Engineer: The target is a DUF968 domain-containing protein from Vibrio, with this sequence: MIVTNTFNENLSEESKQNWLSYWNHFNNNEYQFCAEHNCINKHHHGVLVKQTGFSDDRLFVIPLCKEHSANFLNPIELDEKVSVVPAELSL

The starting binder is a nanobody: QVKLEESGGGLVQAGRSLRLSCAASEHLSNILIMGWFRQAPGKERESVAVIKPVIGSTSYADSVKGRFTISRDNAKKTLYLQMNSLKPEDTAVYYCAARTFANPDKRSWGQGTQVTVSS

This is the structural model for those sequences.
């Protein structure tokens, strides 16, 4: 799965930590690494992304390390074991 | 399943305020999304205000924006709805609802609390 950055809103450090906590609630496998398929760093931020190549505007949450979170200029290919979590669930 | 219990409803004059409470059986950190619905006689149940407790983001129905405020107290495991500038059109049974991270596909409901706004 290939995703693109949605950091147009300049999320705060607290917001990225809260989004990571949100993502962690869905991941019982305790996946502790950055979602980029070649990255071996531990995750530190939850970030909002959308799927590349589709007109679908749905936002997802993924875990990234500090480096990938801070500088997400190119589309990222996700590791196969990473669960994407919808950011916009209705009640 | 999370259990929800509403309180704070009653009869109130138009223009006045009321605060609803919803006590949850679990810590709010376990709740994916939580909020308030209302149902007026002869109408369908409608969303009023919603919060994602972990994120803190909120949303409101257009008819209540600027008048109603959703908030929570994590220590008390309680969700609040502050209803200001009440109108007769706000008369309804108000329901608390939630989905937990453990069971995100199932919406849990409280029993409802009646709010009646008189002219």
């Amino acid at each position: 799965m290939i995703v693109t950055n949605t950091f147009n809103e300049n999320l705060s450090e607290e917001s990225k930590q809260n989004w990571l906590s949100y993502w962690n609630h869905f991941n019982n496998n305790e996946y502790q690494f950055c979602a980029e398929h070649n990255c071996i760093n531990k995750h530190h931020h939850g970030v909002l992304v959308k799927q590349t190549g589709f007109s679908d505007d749905r936002l997802f949450v993924i875990p990234l390390c500090k480096e990938h979170s801070a500088n997400f200029l190119n589309p990222i290919e996700l590791d196969e074991k990473v669960s994407v979590v919808p950011a916009e669930l209705s009640l | 399943q999370v259990k929800l219990e509403e309180s704070g409803g009653g009869l109130v004059q138009a223009g006045r305020s009321l605060r609803l409470s919803c006590a949850a059986s679990e810590h709010l950190s376990n709740i994916l999304i939580m909020g308030w619905f209302r149902q007026a006689p002869g109408k369908e149940r409608e969303s009023v205000a919603v919060i994602k407790p972990v994120i803190g983001s909120t949303s409101y129905a257009d008819s209540v924006k600027g008048r109603f405020t959703i908030s929570r107290d994590n220590a008390k495991k309680t969700l609040y709805l502050q209803m200001n500038s009440l109108k007769p059109e706000d008369t309804a049974v108000y329901y608390c609802a939630a989905r937990t991270f453990a069971n995100p596909d199932k919406r849990s409901w409280g029993q409802g609390t009646q709010v009646t706004v008189s002219s």

How does it sit?

Analyst: All structures and binding outcomes here are computed, not measured. Numbering is sequential along each chain, with no antibody scheme. The nanobody's L32, V54, I55 and F101 lie against a target helix spanning N18, W19, Y22, H25 and F26. Its I33, F37, V50, A97, R99 and R107 surround L91, the last residue of the target's tail.

Engineer: The first round is I55L in CDR2, where isoleucine rests on the target's N18, W19 and Y22. What happens?

Analyst: Predicted binding is greatly improved, and this becomes the current lead. The pose shifts: binder S29 trades the target's H25 for hydrogen bonds to E14 and N18, and binder L32 reaches W19. L55 itself has no steady contact, so the benefit probably comes from the new seating.

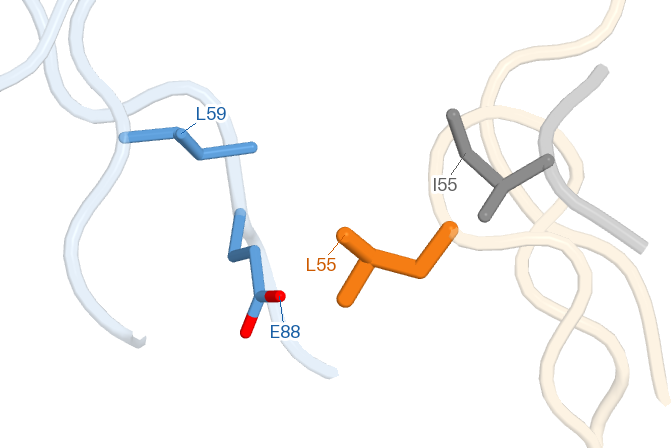
I55L near target L59 and E88, with the old binder laid onto the new pose, the old side chain gray, the new one orange and target residues blue. Throughout, dashed lines are the polar contacts of just the one model drawn; the text goes by what most predictions agree on, which may be fewer bonds.

Engineer: What about I33W in CDR1? The isoleucine lies against the target's S90 and L91.

Analyst: That is expected to reduce affinity. Tryptophan keeps L91, but binder L32 and R99 lose the target's L89, and binder A97 loses L91. The large ring may crowd the tail.

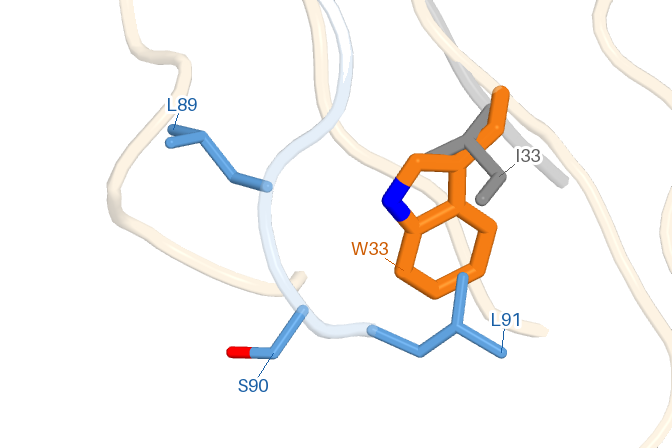
I33W beside target L89, S90 and L91.

Engineer: And K52W in CDR2, where lysine only grazes the target's E88?

Analyst: Predicted binding is essentially unchanged, so the lead stays. Tryptophan packs on E88 and hydrogen-bonds to the target's L89 backbone, but losses elsewhere, including binder S29's bond to E14, may offset that.

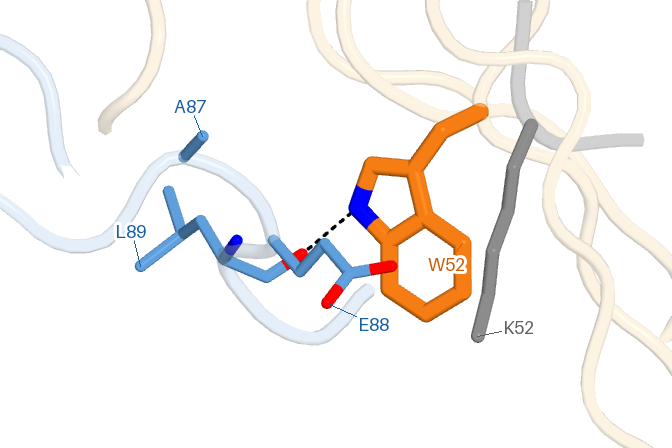
K52W beside target A87, E88 and L89.

Engineer: In CDR1, S29 hydrogen-bonds to the target's E14 and, through its backbone, to N18. What does S29G do?

Analyst: It leaves predicted affinity about the same and is not kept. The backbone bond survives, and binder N30 adds another to N18. The serine hydroxyl seems dispensable.

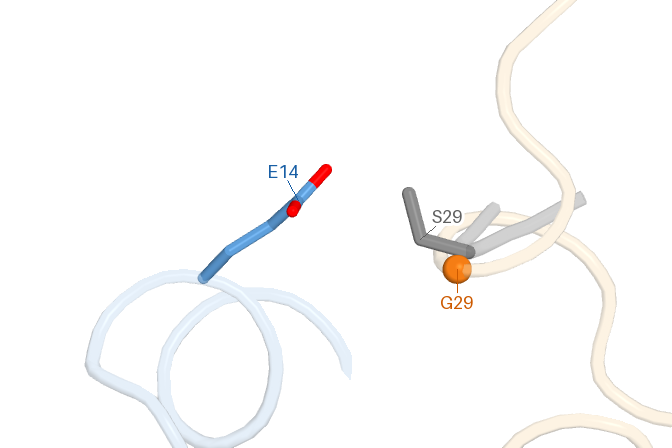
S29G beside target E14.

Engineer: Next is L32Y in CDR1, where leucine touches the target's W19, Y22 and L89.

Analyst: Predicted binding is reduced. Tyrosine hydrogen-bonds to the target's A87 and L89 backbone but gives up Y22. A compact, nonpolar side chain may fit better between helix and tail.

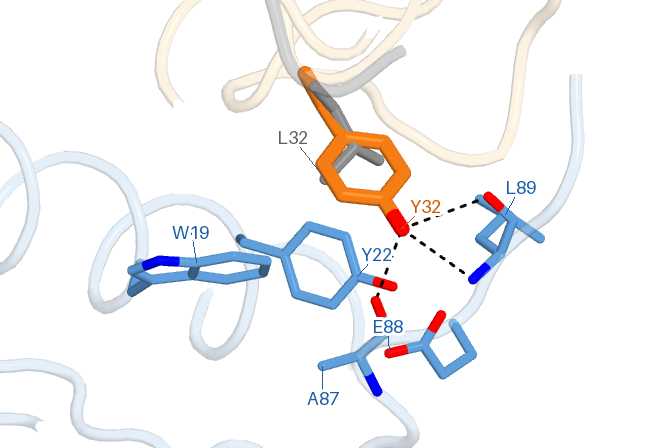
L32Y among target W19, Y22, A87, E88 and L89.

Engineer: R99 in CDR3 lies along the target's L89 and L91 and hydrogen-bonds to the S90 backbone. How does R99S fare?

Analyst: The mutation is expected to reduce affinity. Serine scarcely reaches L91, and binder L32 and V50 also lose contact with the tail. Length probably matters for both packing and the backbone bond.

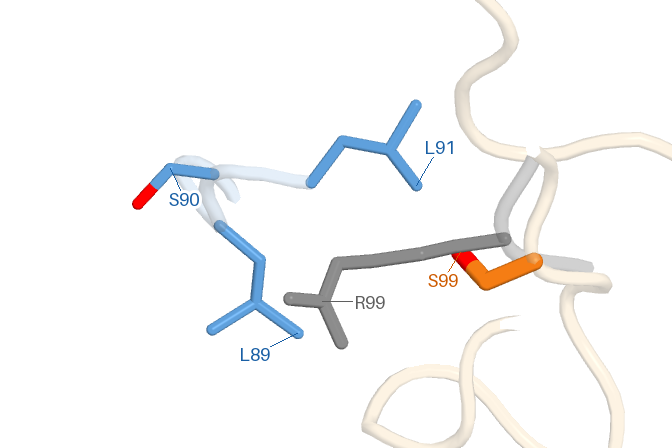
R99S beside target L89, S90 and L91.

Engineer: This round combines F101W, P104T and D105E in CDR3. In the current lead, F101 contacts the target's N18 and W19, P104 contacts Y22, H25 and F26, and D105 hydrogen-bonds to H25.

Analyst: Predicted binding is sharply reduced. No reliable pose emerges, so the contacts cannot say which mutation is responsible.

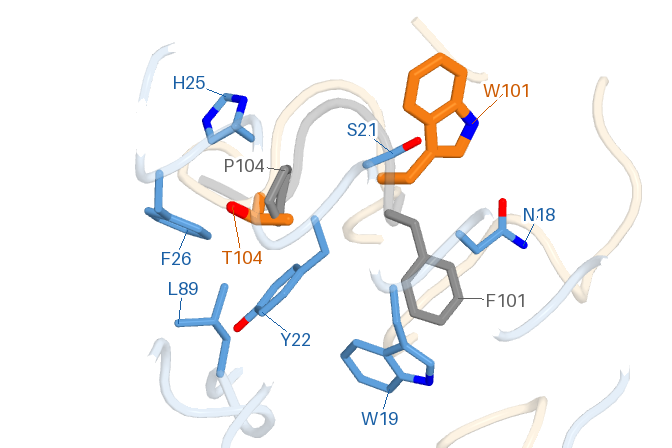
F101W and P104T laid onto the earlier design's pose, near target N18, W19, Y22, H25 and F26.

Engineer: What about F101W alone, replacing the ring on the target's N18 and W19?

Analyst: Predicted affinity is reduced, though less than with the triple. Tryptophan adds the target's Y22, but binder L32 loses W19, suggesting that the larger ring displaces its neighbour.

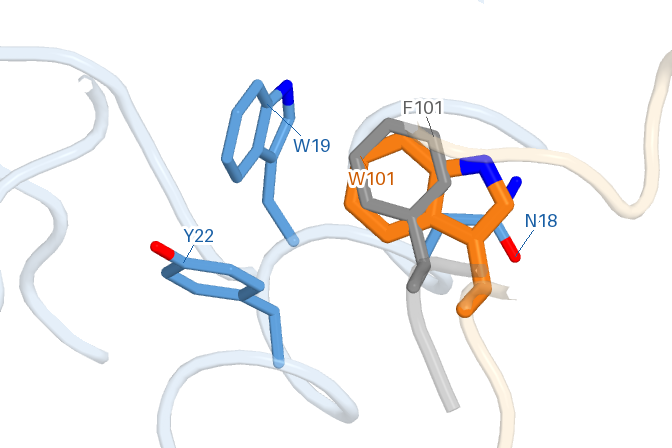
F101W against target N18, W19 and Y22.

Engineer: And F101I, at the same spot?

Analyst: That is expected to reduce affinity greatly. Isoleucine touches the target's N18, W19 and Y22, while binder S29 loses both hydrogen bonds. A branched side chain may be a poor substitute for a flat ring against this aromatic surface.

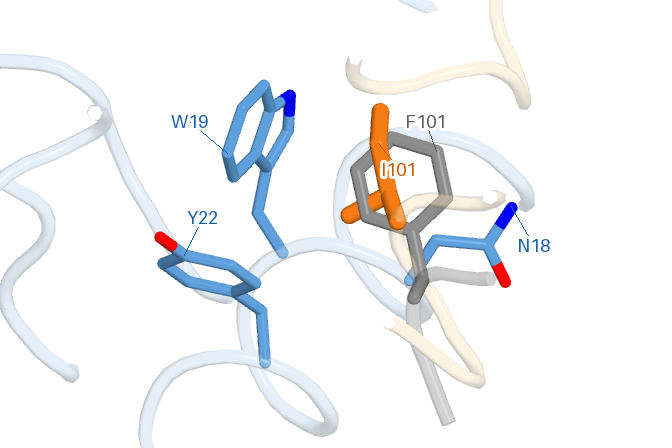
F101I against target N18, W19 and Y22.

Engineer: Now N30Q, I33N and F101V together. N30 in CDR1 brushes the target's E14 and N18, I33 sits on S90 and L91, and F101 on N18 and W19.

Analyst: Predicted binding is greatly reduced. Q30 bonds to the target's S15 and N18, and N33 to the L89 backbone, but binder S29 and R107 lose hydrogen bonds. V101 touches the same residues as isoleucine did and may share its problem, though no mutation is isolated.

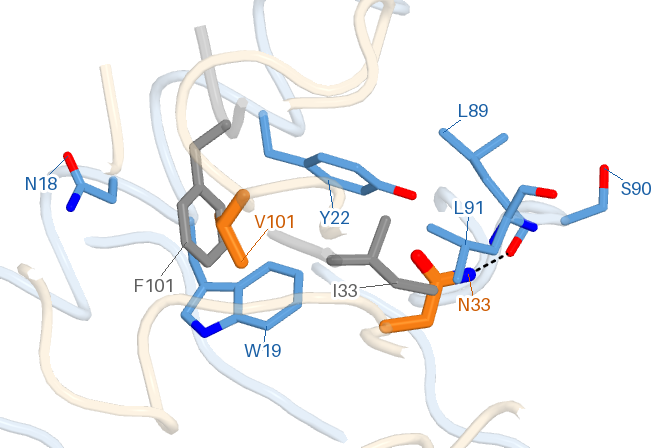
F101V and I33N near target N18, W19, Y22 and L89 to L91.

Engineer: What does L32E do to the leucine site among the target's W19, Y22 and L89?

Analyst: A large reduction in affinity is predicted, with no dependable pose. Burying a charge among these hydrophobic residues is probably costly.

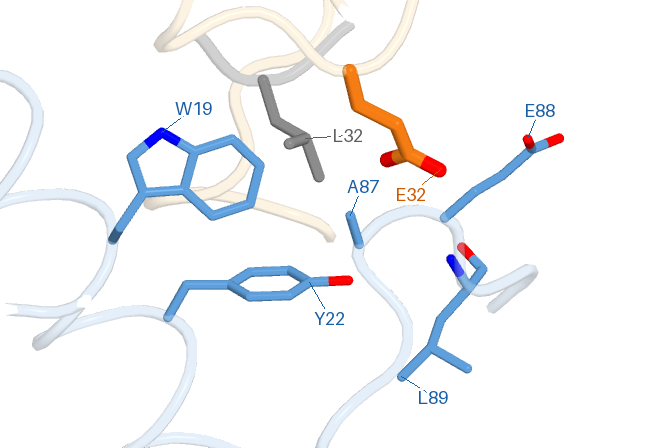
L32E with target W19, Y22, A87, E88 and L89.

Engineer: And D105E alone? Aspartate rests on the target's H25 and hydrogen-bonds to it.

Analyst: It is expected to enhance affinity and becomes the current lead. Glutamate keeps the H25 contacts and also packs on the target's F26. The extra methylene plausibly supplies the reach.

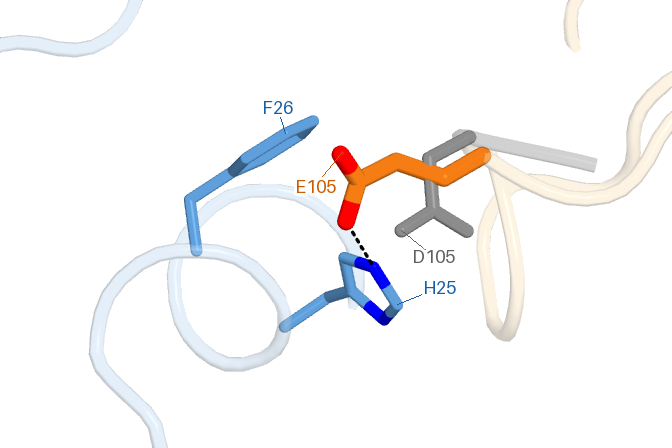
D105E beside target H25 and F26.

Engineer: Next come M34Y, F101P and P104W. M34 in CDR1 grazes the target's L91, F101 sits on N18 and W19, and P104 on Y22, H25 and F26.

Analyst: Predicted binding is much reduced. The pose shifts, taking P101 to the target's F26 and W104 to R58, F60, P86 and L89, while Y34 still only grazes L91. Losing the earlier fit to the helix is a likely cause, though the mutations cannot be separated.

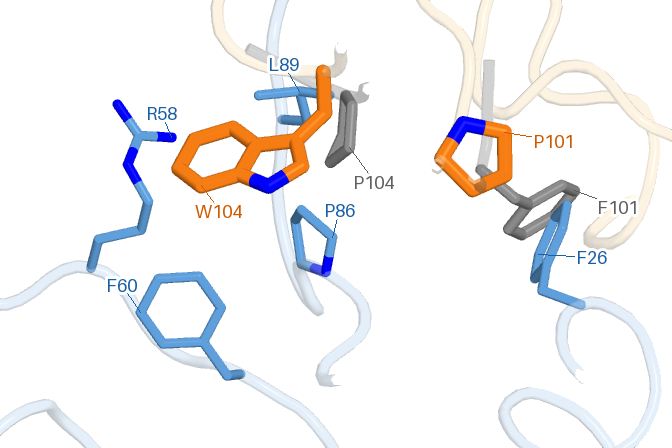
P104W and F101P near target F26, R58, F60, P86 and L89, with the old binder laid onto the new pose.

Engineer: What about G35P, L55I and E105D? G35 in CDR1 is just within reach of the target's L91, L55 skims F7, W19, L48 and E88, and E105 holds H25 and F26.

Analyst: Together they are expected to reduce affinity greatly. I55 touches W19, D105 loses F26, and P35 hardly meets L91. Binder I33, F37 and K52 also lose tail contacts. Two mutations undo earlier gains, so proline's share is unclear.

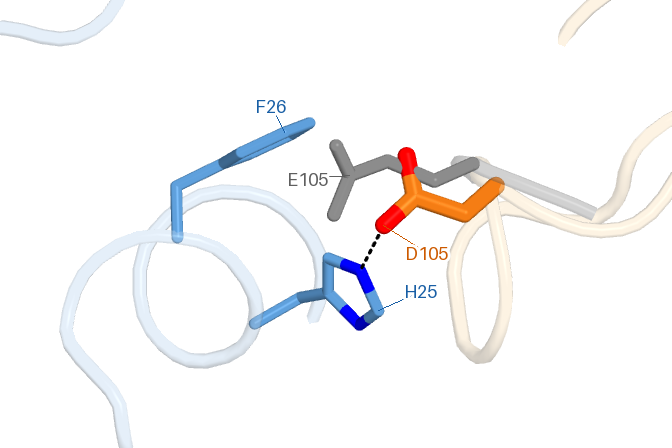
E105D beside target H25 and F26.

Engineer: And G35W alone, at that glycine near the target's L91?

Analyst: Predicted binding is severely reduced, and no pose is trustworthy. Tryptophan may fill the space L91 needs, or disturb the nanobody's fold.

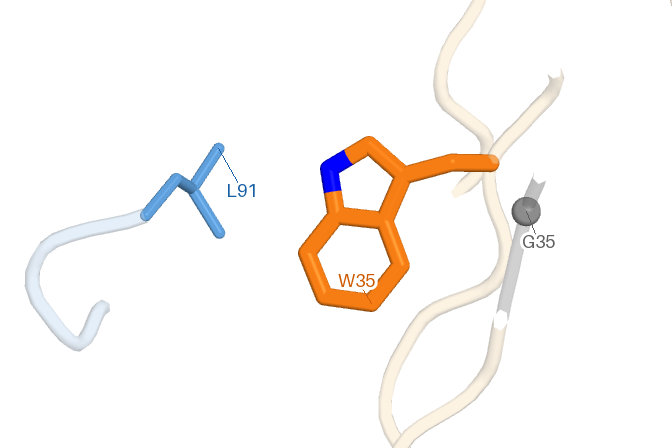
G35W beside target L91.

Engineer: This round has I33V, K52W and R99K. I33 touches the target's S90 and L91, K52 now forms a salt bridge with E88, and R99 packs on L89 and L91 while bonding to the S90 backbone.

Analyst: Predicted binding is improved, making this the current lead. V33 and K99 keep L91, and K99 retains the S90 bond. W52 packs on E88 and bonds to the L89 backbone, while binder L55 settles against the target's L48, A87 and E88. K52W alone was neutral in an earlier lead, so the gain may depend on the combination.

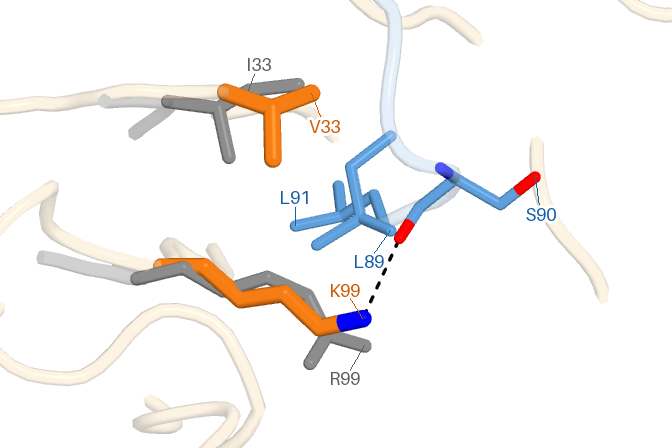
R99K and I33V beside target L89, S90 and L91.

Engineer: Then W52G, L55I and E105D? W52 holds the target's E88 and L89, L55 touches W19, L48, A87 and E88, and E105 touches H25 and F26.

Analyst: These are expected to reduce affinity substantially. Neither G52 nor I55 keeps a steady contact, binder S57 loses its bond to E88, and D105 loses F26. CDR2's weakened hold on the tail probably contributes.

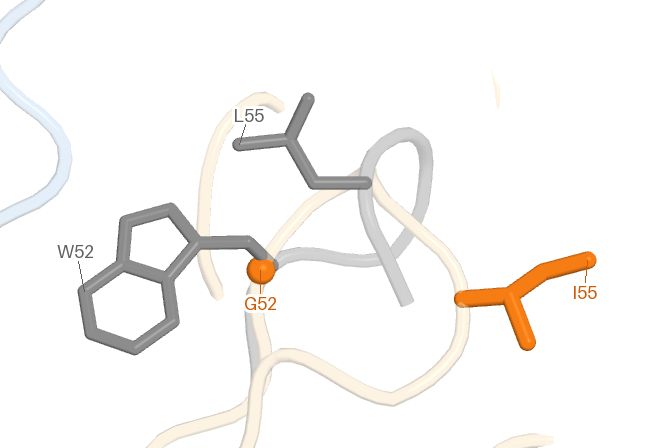
L55I and W52G, with the old binder laid onto the new pose and no target residue close enough to draw.

Engineer: F101 now rests on the target's N18, W19 and Y22. What does F101N do?

Analyst: Predicted binding is greatly reduced. Asparagine keeps only N18, and binder L55 and E105 lose the target's L48 and F26, respectively. A small polar group probably cannot cover this aromatic patch.

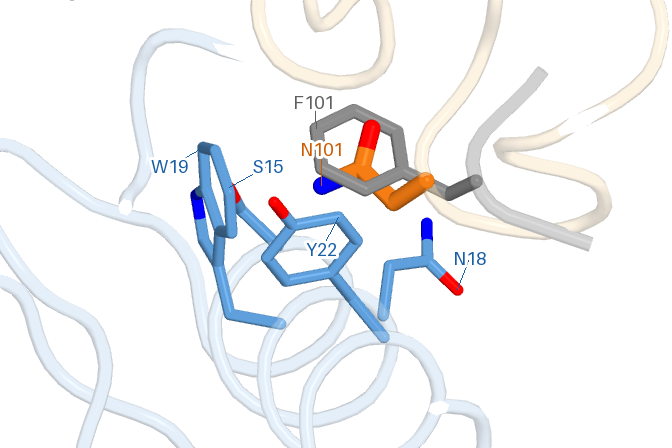
F101N near target S15, N18, W19 and Y22.

Engineer: And G35A, again at the glycine bordering the target's L91?

Analyst: It is expected to reduce affinity. Alanine hardly touches L91, and binder V50 loses its contact there. Even a methyl group may crowd this pocket.

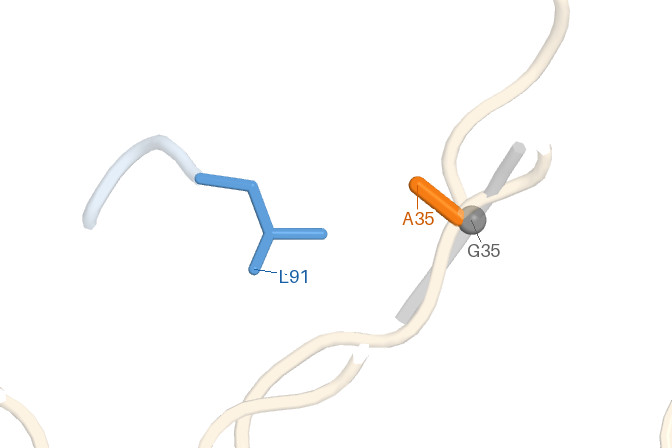
G35A beside target L91.

Engineer: Which design is best overall?

Analyst: The one carrying I33V, K52W, I55L, R99K and D105E. Its modelled interface is confident, and predicted binding is greatly improved over the start. Its sequence is: QVKLEESGGGLVQAGRSLRLSCAASEHLSNILVMGWFRQAPGKERESVAVIWPVLGSTSYADSVKGRFTISRDNAKKTLYLQMNSLKPEDTAVYYCAAKTFANPEKRSWGQGTQVTVSS

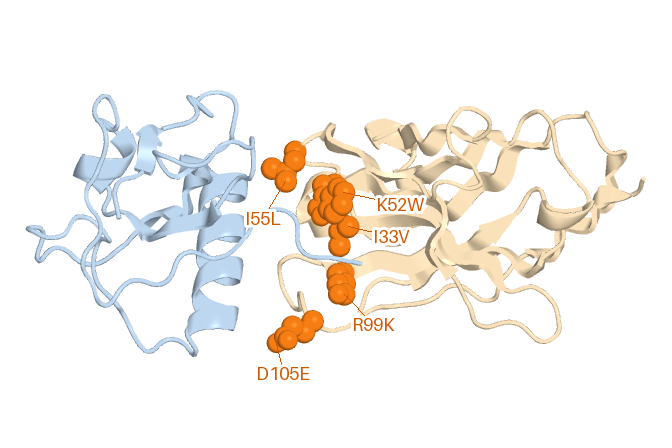
The final complex, with the target pale blue, the binder pale orange and side chains that differ from the start as orange spheres.

Engineer: So what does this target want from a binder?

Analyst: The predictions favor holding its helix and tail together. Against the helix, they favor phenylalanine at binder position 101 and glutamate at 105, which reaches the target's H25 and F26. P104 sits there too, though it is never changed alone. Leucines at 32 and 55 bridge helix and tail.

Around the target's L91, they favor a pocket of binder F37, V50, A97 and R107, with a modest aliphatic residue at 33, glycine at 35, and a long basic side chain at 99 to bond with the target's S90 backbone. W52 suits the target's E88 and L89, but a gain appears only alongside V33 and K99.

They disfavor a bulky ring at 33, alanine or tryptophan at 35, tyrosine or a negative charge at 32, a short side chain at 99, and every tested replacement for F101. Extra hydrogen bonds do not appear to make up for disturbed hydrophobic packing.